# Mutating a nanobody against a YbhB/YbcL family protein

The target is a YbhB/YbcL family Raf kinase inhibitor-like protein from the Terrabacteria group.

Target sequence: MRTRLLAFRWSLTYLALAVVAGSLGCATAGTSPTVPLAAVRIQLTSPAFTTSGTLPTEYTCDGPDRSPPLSWSEPPPGTAAFVLLVEDPDAPGGIFTHWLLYDLPAATRSLPPAVPPDETLQSGARQGRNDFGTVGYRGPCPPPGRPHRYVFRLYALDRPTGLPPGAQRNEILRALEGHILAIGELVGTYGREPVR

Starting nanobody, numbered sequentially along the chain: DVQLVESGGGLVQPGGSLRLSCAASGDISSFVYIGWYRQAPGKQRELVATIIGPDFIDYADSVKGRFTISRDNAKNTVYLQMNSLRPEDTAVYYCNALRKRPGSKGTEYWGQGTLVTVSS

All structures and binding effects here are computed, and it would take experiments to confirm them.

## Step 1: Asp58 to Glu

How would binding shift if the nanobody took on Asp58 to Glu in CDR2? It is predicted to weaken sharply, so the starting design remains the running best.

Asp58 rests against the target's Pro92 and hydrogen bonds to the backbone of its Gly93. Glutamate keeps the charge and adds just one methylene, yet no reliable bound arrangement emerges. This suggests that reach matters beside this target loop, and that charge alone is insufficient.

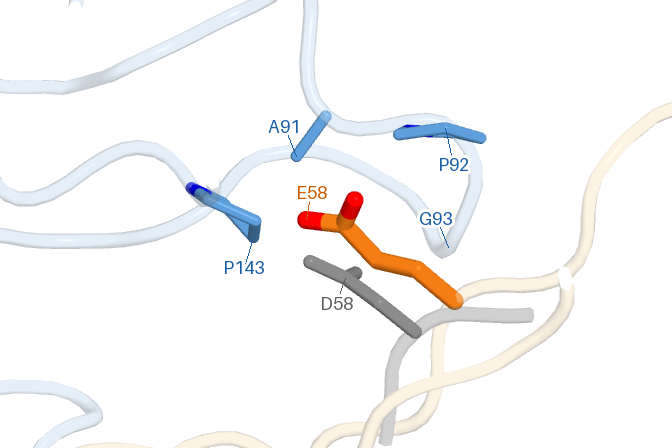
Binder Asp58 to Glu, with the old side chain gray, the new one orange, and target Ala91, Pro92, Gly93 and Pro143 blue. In every panel, a dashed line is a polar contact in that particular model; some don't hold up in repeat predictions, and the text doesn't count them.

## Step 2: Leu98 to Phe

Is Leu98 to Phe, in CDR3, a gain-of-affinity mutation? Yes, predicted affinity improves, and this variant becomes the running best.

Leucine touches the target's Cys61, while phenylalanine also reaches its Cys141 and Arg192. The broad ring plausibly covers this patch more fully. Elsewhere, binder Tyr33 and Ile52 replace Leu47 against target Pro143, and binder Tyr37 gains a hydrogen bond to the backbone of target Pro144. The gain comes despite a lost salt bridge between binder Lys100 and target Asp65.

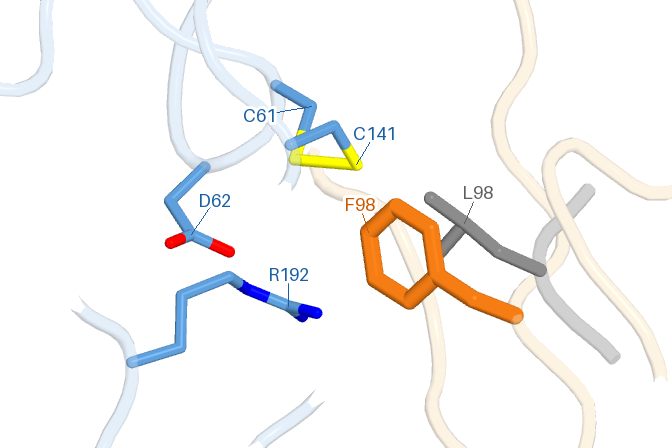
Binder Leu98 to Phe beside target Cys61, Asp62, Cys141 and Arg192.

## Step 3: Ile57 to Phe and Lys100 to Met

Is a nanobody carrying Ile57 to Phe and Lys100 to Met expected to bind less well than the running best? Yes, it is predicted to bind much more weakly, and neither mutation is kept.

Ile57 only grazes target Gly93, whereas Lys100 lies against target Cys61 and Asp65 and hydrogen bonds to the backbone of Gly63. The variant cannot be placed on the target with confidence. Methionine's side chain cannot donate that bond, which may matter, but the bulkier ring at 57 could also be responsible.

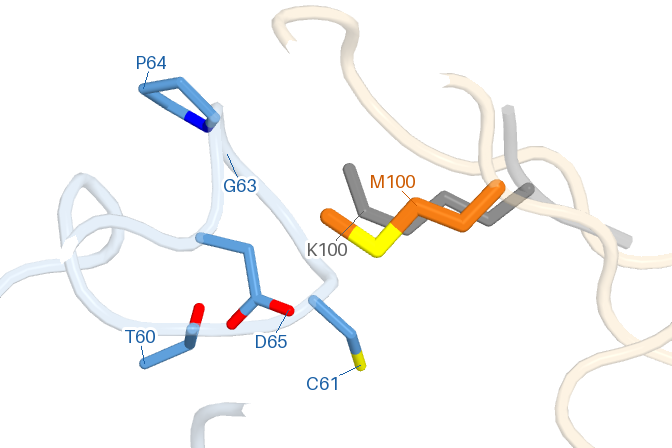
Binder Lys100 to Met with target Thr60, Cys61, Gly63, Pro64 and Asp65.

## Step 4: Gly53 to Asn

Does Gly53 to Asn, in CDR2, leave binding unchanged? No, modelled binding goes down, so glycine stays.

Both residues merely brush the target's Asp131 and Phe132, so the added amide earns nothing. Its binder neighbours pay a price: Ile52 loses target Pro143, and Pro54 loses target Gly133. Glycine takes little room and permits unusual backbone angles, and this loop may depend on either property.

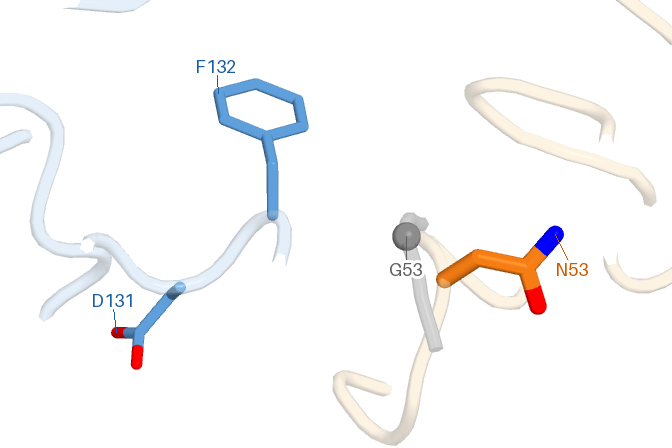
Binder Gly53 to Asn near target Asp131 and Phe132.

## Step 5: Tyr33 to Asp and Lys100 to His

What would happen to binding if the nanobody took on Tyr33 to Asp and Lys100 to His? It is expected to fall steeply, and the running best stands.

In CDR1, Tyr33 spreads over target Cys141, Pro143 and Pro144 and hydrogen bonds to Arg192. Aspartate lacks that broad surface, while histidine is shorter than lysine and usually neutral, a poorer match for target Asp65. No trustworthy complex emerges, and we cannot divide the blame between the mutations.

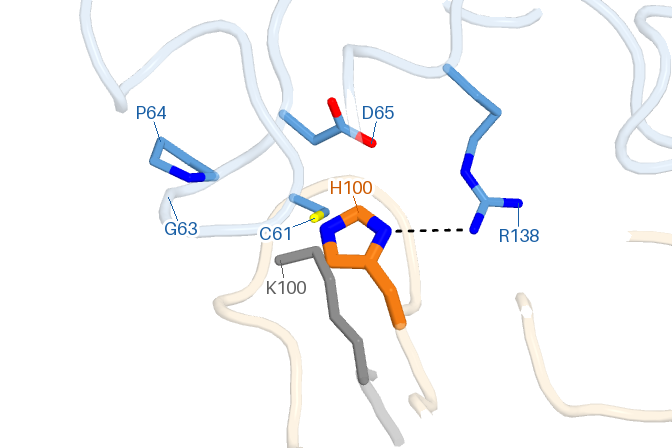
Binder Lys100 to His with target Cys61, Gly63, Pro64, Asp65 and Arg138.

## Step 6: Pro102 to Ser

Does Pro102 to Ser, in CDR3, bring a gain in affinity? No, computed affinity is about the same, and proline is retained.

Neither residue makes lasting contact with the target. Exchanging a rigid ring for a small, polar side chain can loosen a loop, but here the interface appears indifferent.

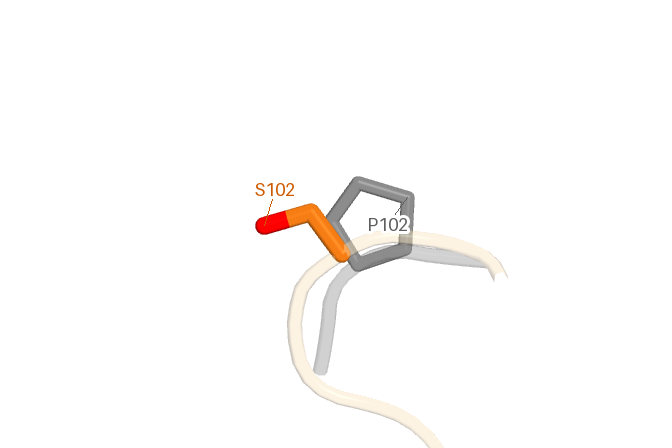
Binder Pro102 to Ser, with no target residue near enough to be drawn.

## Step 7: Phe56 to Trp

Should we expect Phe56 to Trp, in CDR2, to bind less well than the running best? No, it is predicted to bind better, and tryptophan is carried forward alongside Phe98.

Phenylalanine contacts target Ala91, Gly93, Gly94, Ile95 and Phe96. Tryptophan keeps the glycines and Phe96, gives up the others and reaches target Asp131. Glycines leave their backbone exposed, and a wide, flat indole may suit that surface. Binder Lys100 also regains its salt bridge to target Asp65, although some packing against target Pro143 and Pro144 is lost.

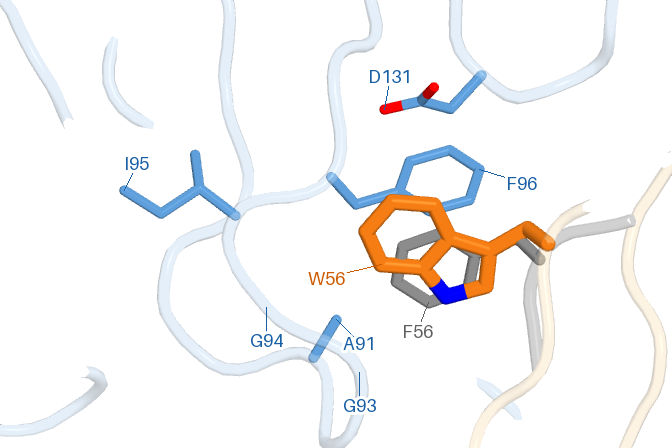
Binder Phe56 to Trp among target Ala91, Gly93, Gly94, Ile95, Phe96 and Asp131.

## Step 8: Ser104 to Asn and Gly106 to Ser

Is binding unchanged by Ser104 to Asn together with Gly106 to Ser, both in CDR3? No, it is predicted to drop, and both are discarded.

Ser104 skims target Cys61, Gly63 and Pro64, whereas asparagine holds no steady contact. Serine at 106 keeps glycine's light touch on target Cys61 and adds Asp62. Binder Tyr33 and Pro54 gain some packing, but Lys100 loses its salt bridge to target Asp65. Either mutation might be nudging CDR3 into a less favorable shape.

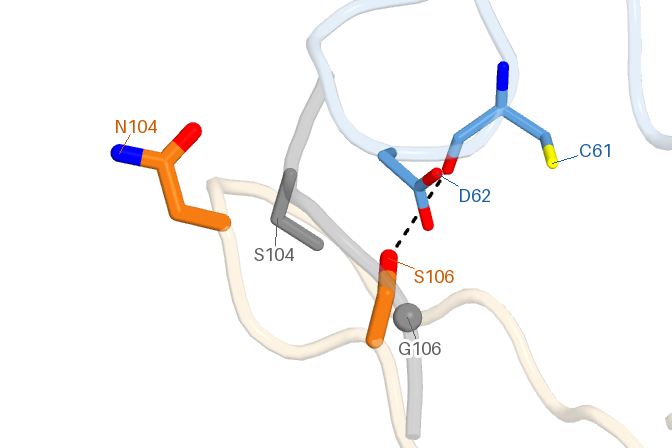
Binder Ser104 to Asn and Gly106 to Ser near target Cys61 and Asp62, with the old binder laid onto the new pose.

## Step 9: Trp56 to Asn

How would binding respond to Trp56 to Asn in the nanobody? It is predicted to weaken greatly, so tryptophan stays.

Asparagine still meets target Phe96 and even hydrogen bonds to the backbone of Asp131, but it leaves Gly93 and Gly94 uncovered. Binder Lys64 loses its hydrogen bond to the backbone of target Pro92, and binder Lys100 loses its salt bridge. With tryptophan ahead of phenylalanine and asparagine far behind tryptophan, aromatic surface seems worth more here than a new polar bond.

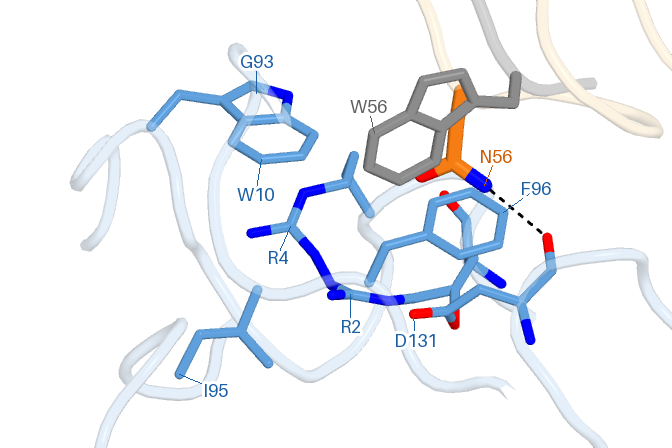
Binder Trp56 to Asn with target residues including Gly93, Ile95, Phe96 and Asp131.

## Step 10: Ile57 to Pro and Asp58 to Leu

Do Ile57 to Pro and Asp58 to Leu, in CDR2, add up to an affinity gain? No, they cut predicted affinity severely, and neither is adopted.

Ile57 hardly engages target Gly93, but Asp58 bonds to that residue's backbone, which a leucine side chain cannot do. Proline, meanwhile, restricts the binder's backbone and removes an amide hydrogen. Either could explain why the variant finds no convincing position on the target.

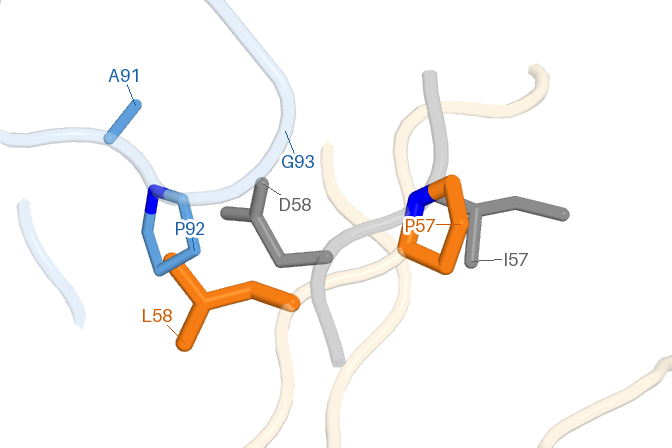
Binder Ile57 to Pro and Asp58 to Leu beside target Ala91, Pro92 and Gly93.

## Step 11: Lys105 to Arg

Is Lys105 to Arg, in CDR3, expected to weaken binding? No, comparable binding is predicted, and the running best keeps lysine.

Lysine lightly touches target Cys61, Asp62 and Gly63, and arginine only Asp62. Both offer a positive charge near that acid, which may make them interchangeable. Elsewhere, binder Leu47 picks up target Pro143 as binder Tyr37 loses its hydrogen bond to target Pro144.

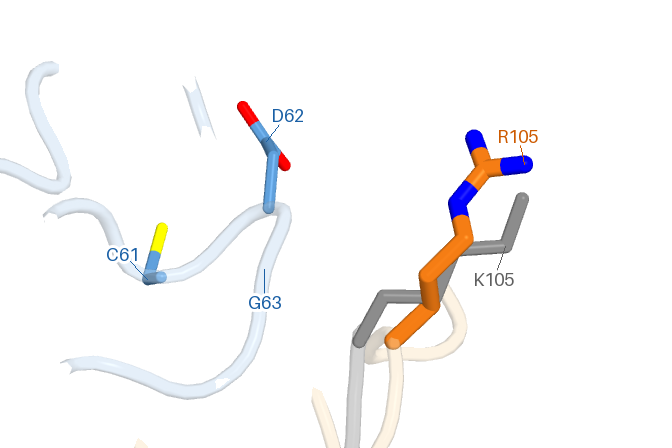
Binder Lys105 to Arg near target Cys61, Asp62 and Gly63.

## Step 12: Arg99 to Lys and Glu108 to Met

Do Arg99 to Lys and Glu108 to Met, in CDR3, leave binding where it is? No, computed binding goes up, and the pair joins the running best.

Neither residue at 99 steadily contacts the target. Glu108 lies against target Pro144 and forms a salt bridge with Arg192, and methionine keeps only the proline contact. Binder Tyr37 trades its hydrogen bond for packing on target Pro144, binder Leu47 meets target Pro143, and binder Lys100 sheds some packing.

A nonpolar side chain may suit these prolines well enough to outweigh the salt bridge. Still, neither mutation is tried alone, so the credit belongs to the pair.

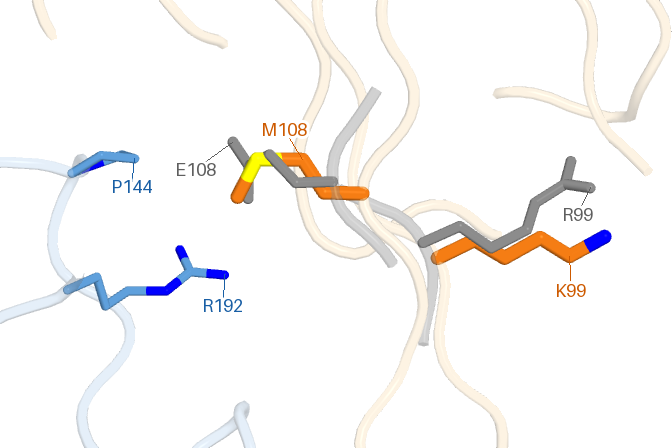
Binder Arg99 to Lys and Glu108 to Met with target Pro144 and Arg192.

## Step 13: Gly53 to Lys

How would binding shift with Gly53 to Lys in the nanobody? It is expected to weaken drastically, so glycine remains.

Gly53 sits just within reach of target Phe132, and with lysine there is no dependable model of the complex. Both asparagine and lysine fare worse than glycine, which supports the idea that this loop has little tolerance for a side chain here.

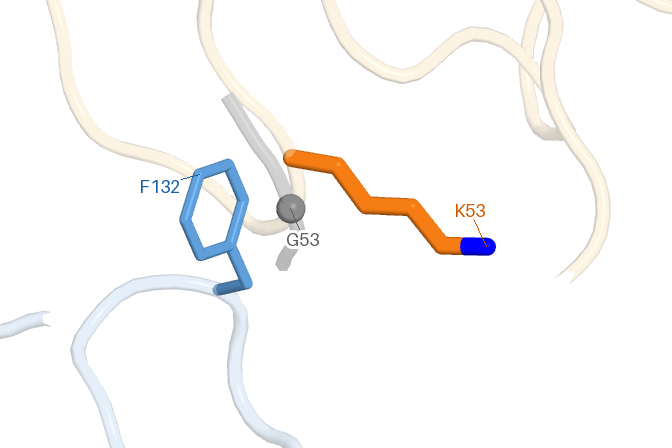
Binder Gly53 to Lys beside target Phe132.

## Step 14: Pro54 to Thr

Is Pro54 to Thr, in CDR2, a mutation that raises affinity? No, it lowers modelled affinity and is set aside.

Proline rests on target Gly133. Threonine exchanges this for a hydrogen bond between its own backbone and that of target Phe132. Proline may help hold the loop in shape, and a new hydrogen bond need not repay that loss, since both partners must first give up water.

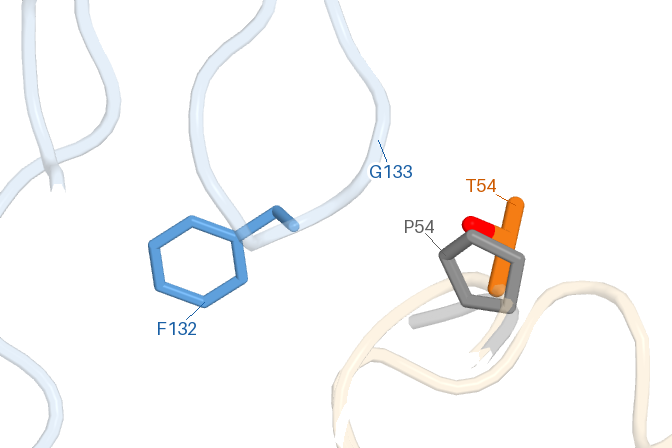
Binder Pro54 to Thr next to target Phe132 and Gly133.

## Step 15: Ile52 to Met

Would we expect a nanobody with Ile52 to Met to bind less well than the running best? Yes, it is expected to bind far less well, and isoleucine is kept.

Both side chains sit against target Phe96 and Phe132. Binder Leu47 loses target Pro143, but binder Tyr37, Pro54 and Lys100 all gain interactions, so the contacts do not explain so large a fall. Perhaps the stiffer, branched isoleucine fits the aromatic rings better than flexible methionine.

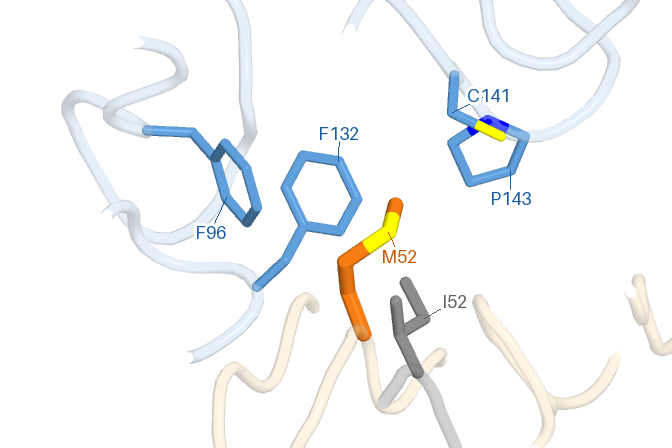
Binder Ile52 to Met with target Phe96, Phe132, Cys141 and Pro143.

## Step 16: Lys105 to Leu

Does binding hold steady under Lys105 to Leu in CDR3? No, predicted binding declines, and lysine stays.

In the running best, Lys105 now lies against target Gly63, while leucine only skims Asp62 and Gly63. Binder Lys100 gains packing but loses a hydrogen bond to the backbone of target Cys61. Since arginine is tolerated in step 11, positive charge near target Asp62 may be what counts.

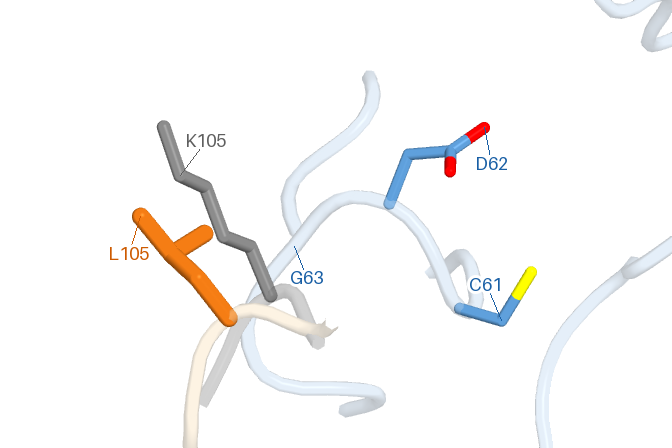
Binder Lys105 to Leu near target Cys61, Asp62 and Gly63.

## Step 17: Lys100 to Arg

What would Lys100 to Arg, in CDR3, do to binding? It is predicted to weaken it, so the running best is unchanged.

Lysine hydrogen bonds to the backbones of target Cys61 and Gly63 and forms a salt bridge with Asp65. Arginine keeps those hydrogen bonds and adds one to the backbone of target Pro64, but touches Asp65 without the salt bridge. It also brings its charge close to target Arg138, so repulsion may compound the loss.

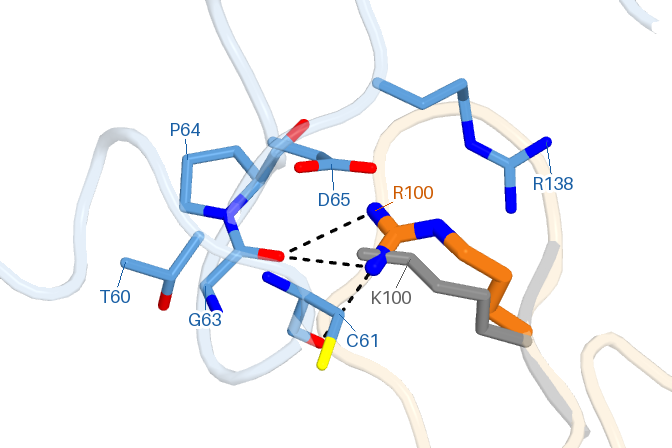
Binder Lys100 to Arg among target Thr60, Cys61, Gly63, Pro64, Asp65 and Arg138.

## The resulting design and what the target wants

The best design overall comes from step 12 and is predicted to bind far better than the start, with a confidently modelled interface. It carries Phe56 to Trp, Leu98 to Phe, Arg99 to Lys and Glu108 to Met.

Final sequence: DVQLVESGGGLVQPGGSLRLSCAASGDISSFVYIGWYRQAPGKQRELVATIIGPDWIDYADSVKGRFTISRDNAKNTVYLQMNSLRPEDTAVYYCNAFKKRPGSKGTMYWGQGTLVTVSS

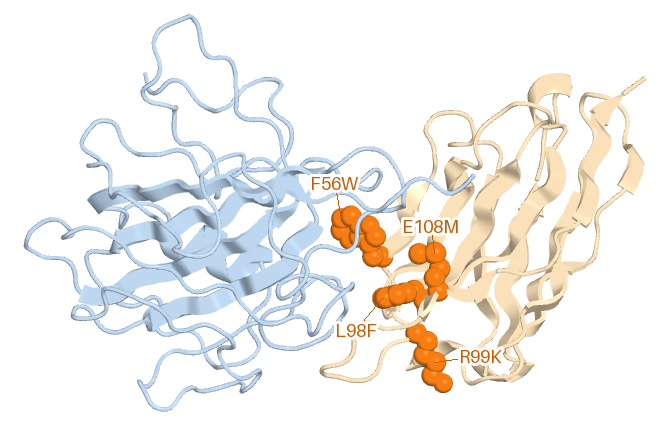
The whole final complex, with the target pale blue, the binder pale orange and the side chains that differ from the start as orange spheres.

So what does this target ask of a binder? The predictions favor broad aromatic side chains: tryptophan at 56 against target Gly93, Gly94 and Phe96, and phenylalanine at 98 against target Cys61 and Cys141. Binder Tyr33 links target Cys141 and Arg192, while binder Tyr37, Leu47 and Met108 offer nonpolar surface to target Pro143 and Pro144, though Met108 is supported only together with Lys99.

They also favor a precise CDR2, with branched Ile52, tiny Gly53, rigid Pro54 and short, acidic Asp58. In CDR3, they prefer lysine at 100, facing target Asp65, and a positive residue at 105, while position 102 accepts serine as readily as proline.

The predictions argue against adding bulk at 53, replacing the ring at 56 with a small polar group, and assuming that similar residues are interchangeable. Asp58 to Glu, Ile52 to Met and Lys100 to Arg all look conservative, and each costs the binder predicted affinity.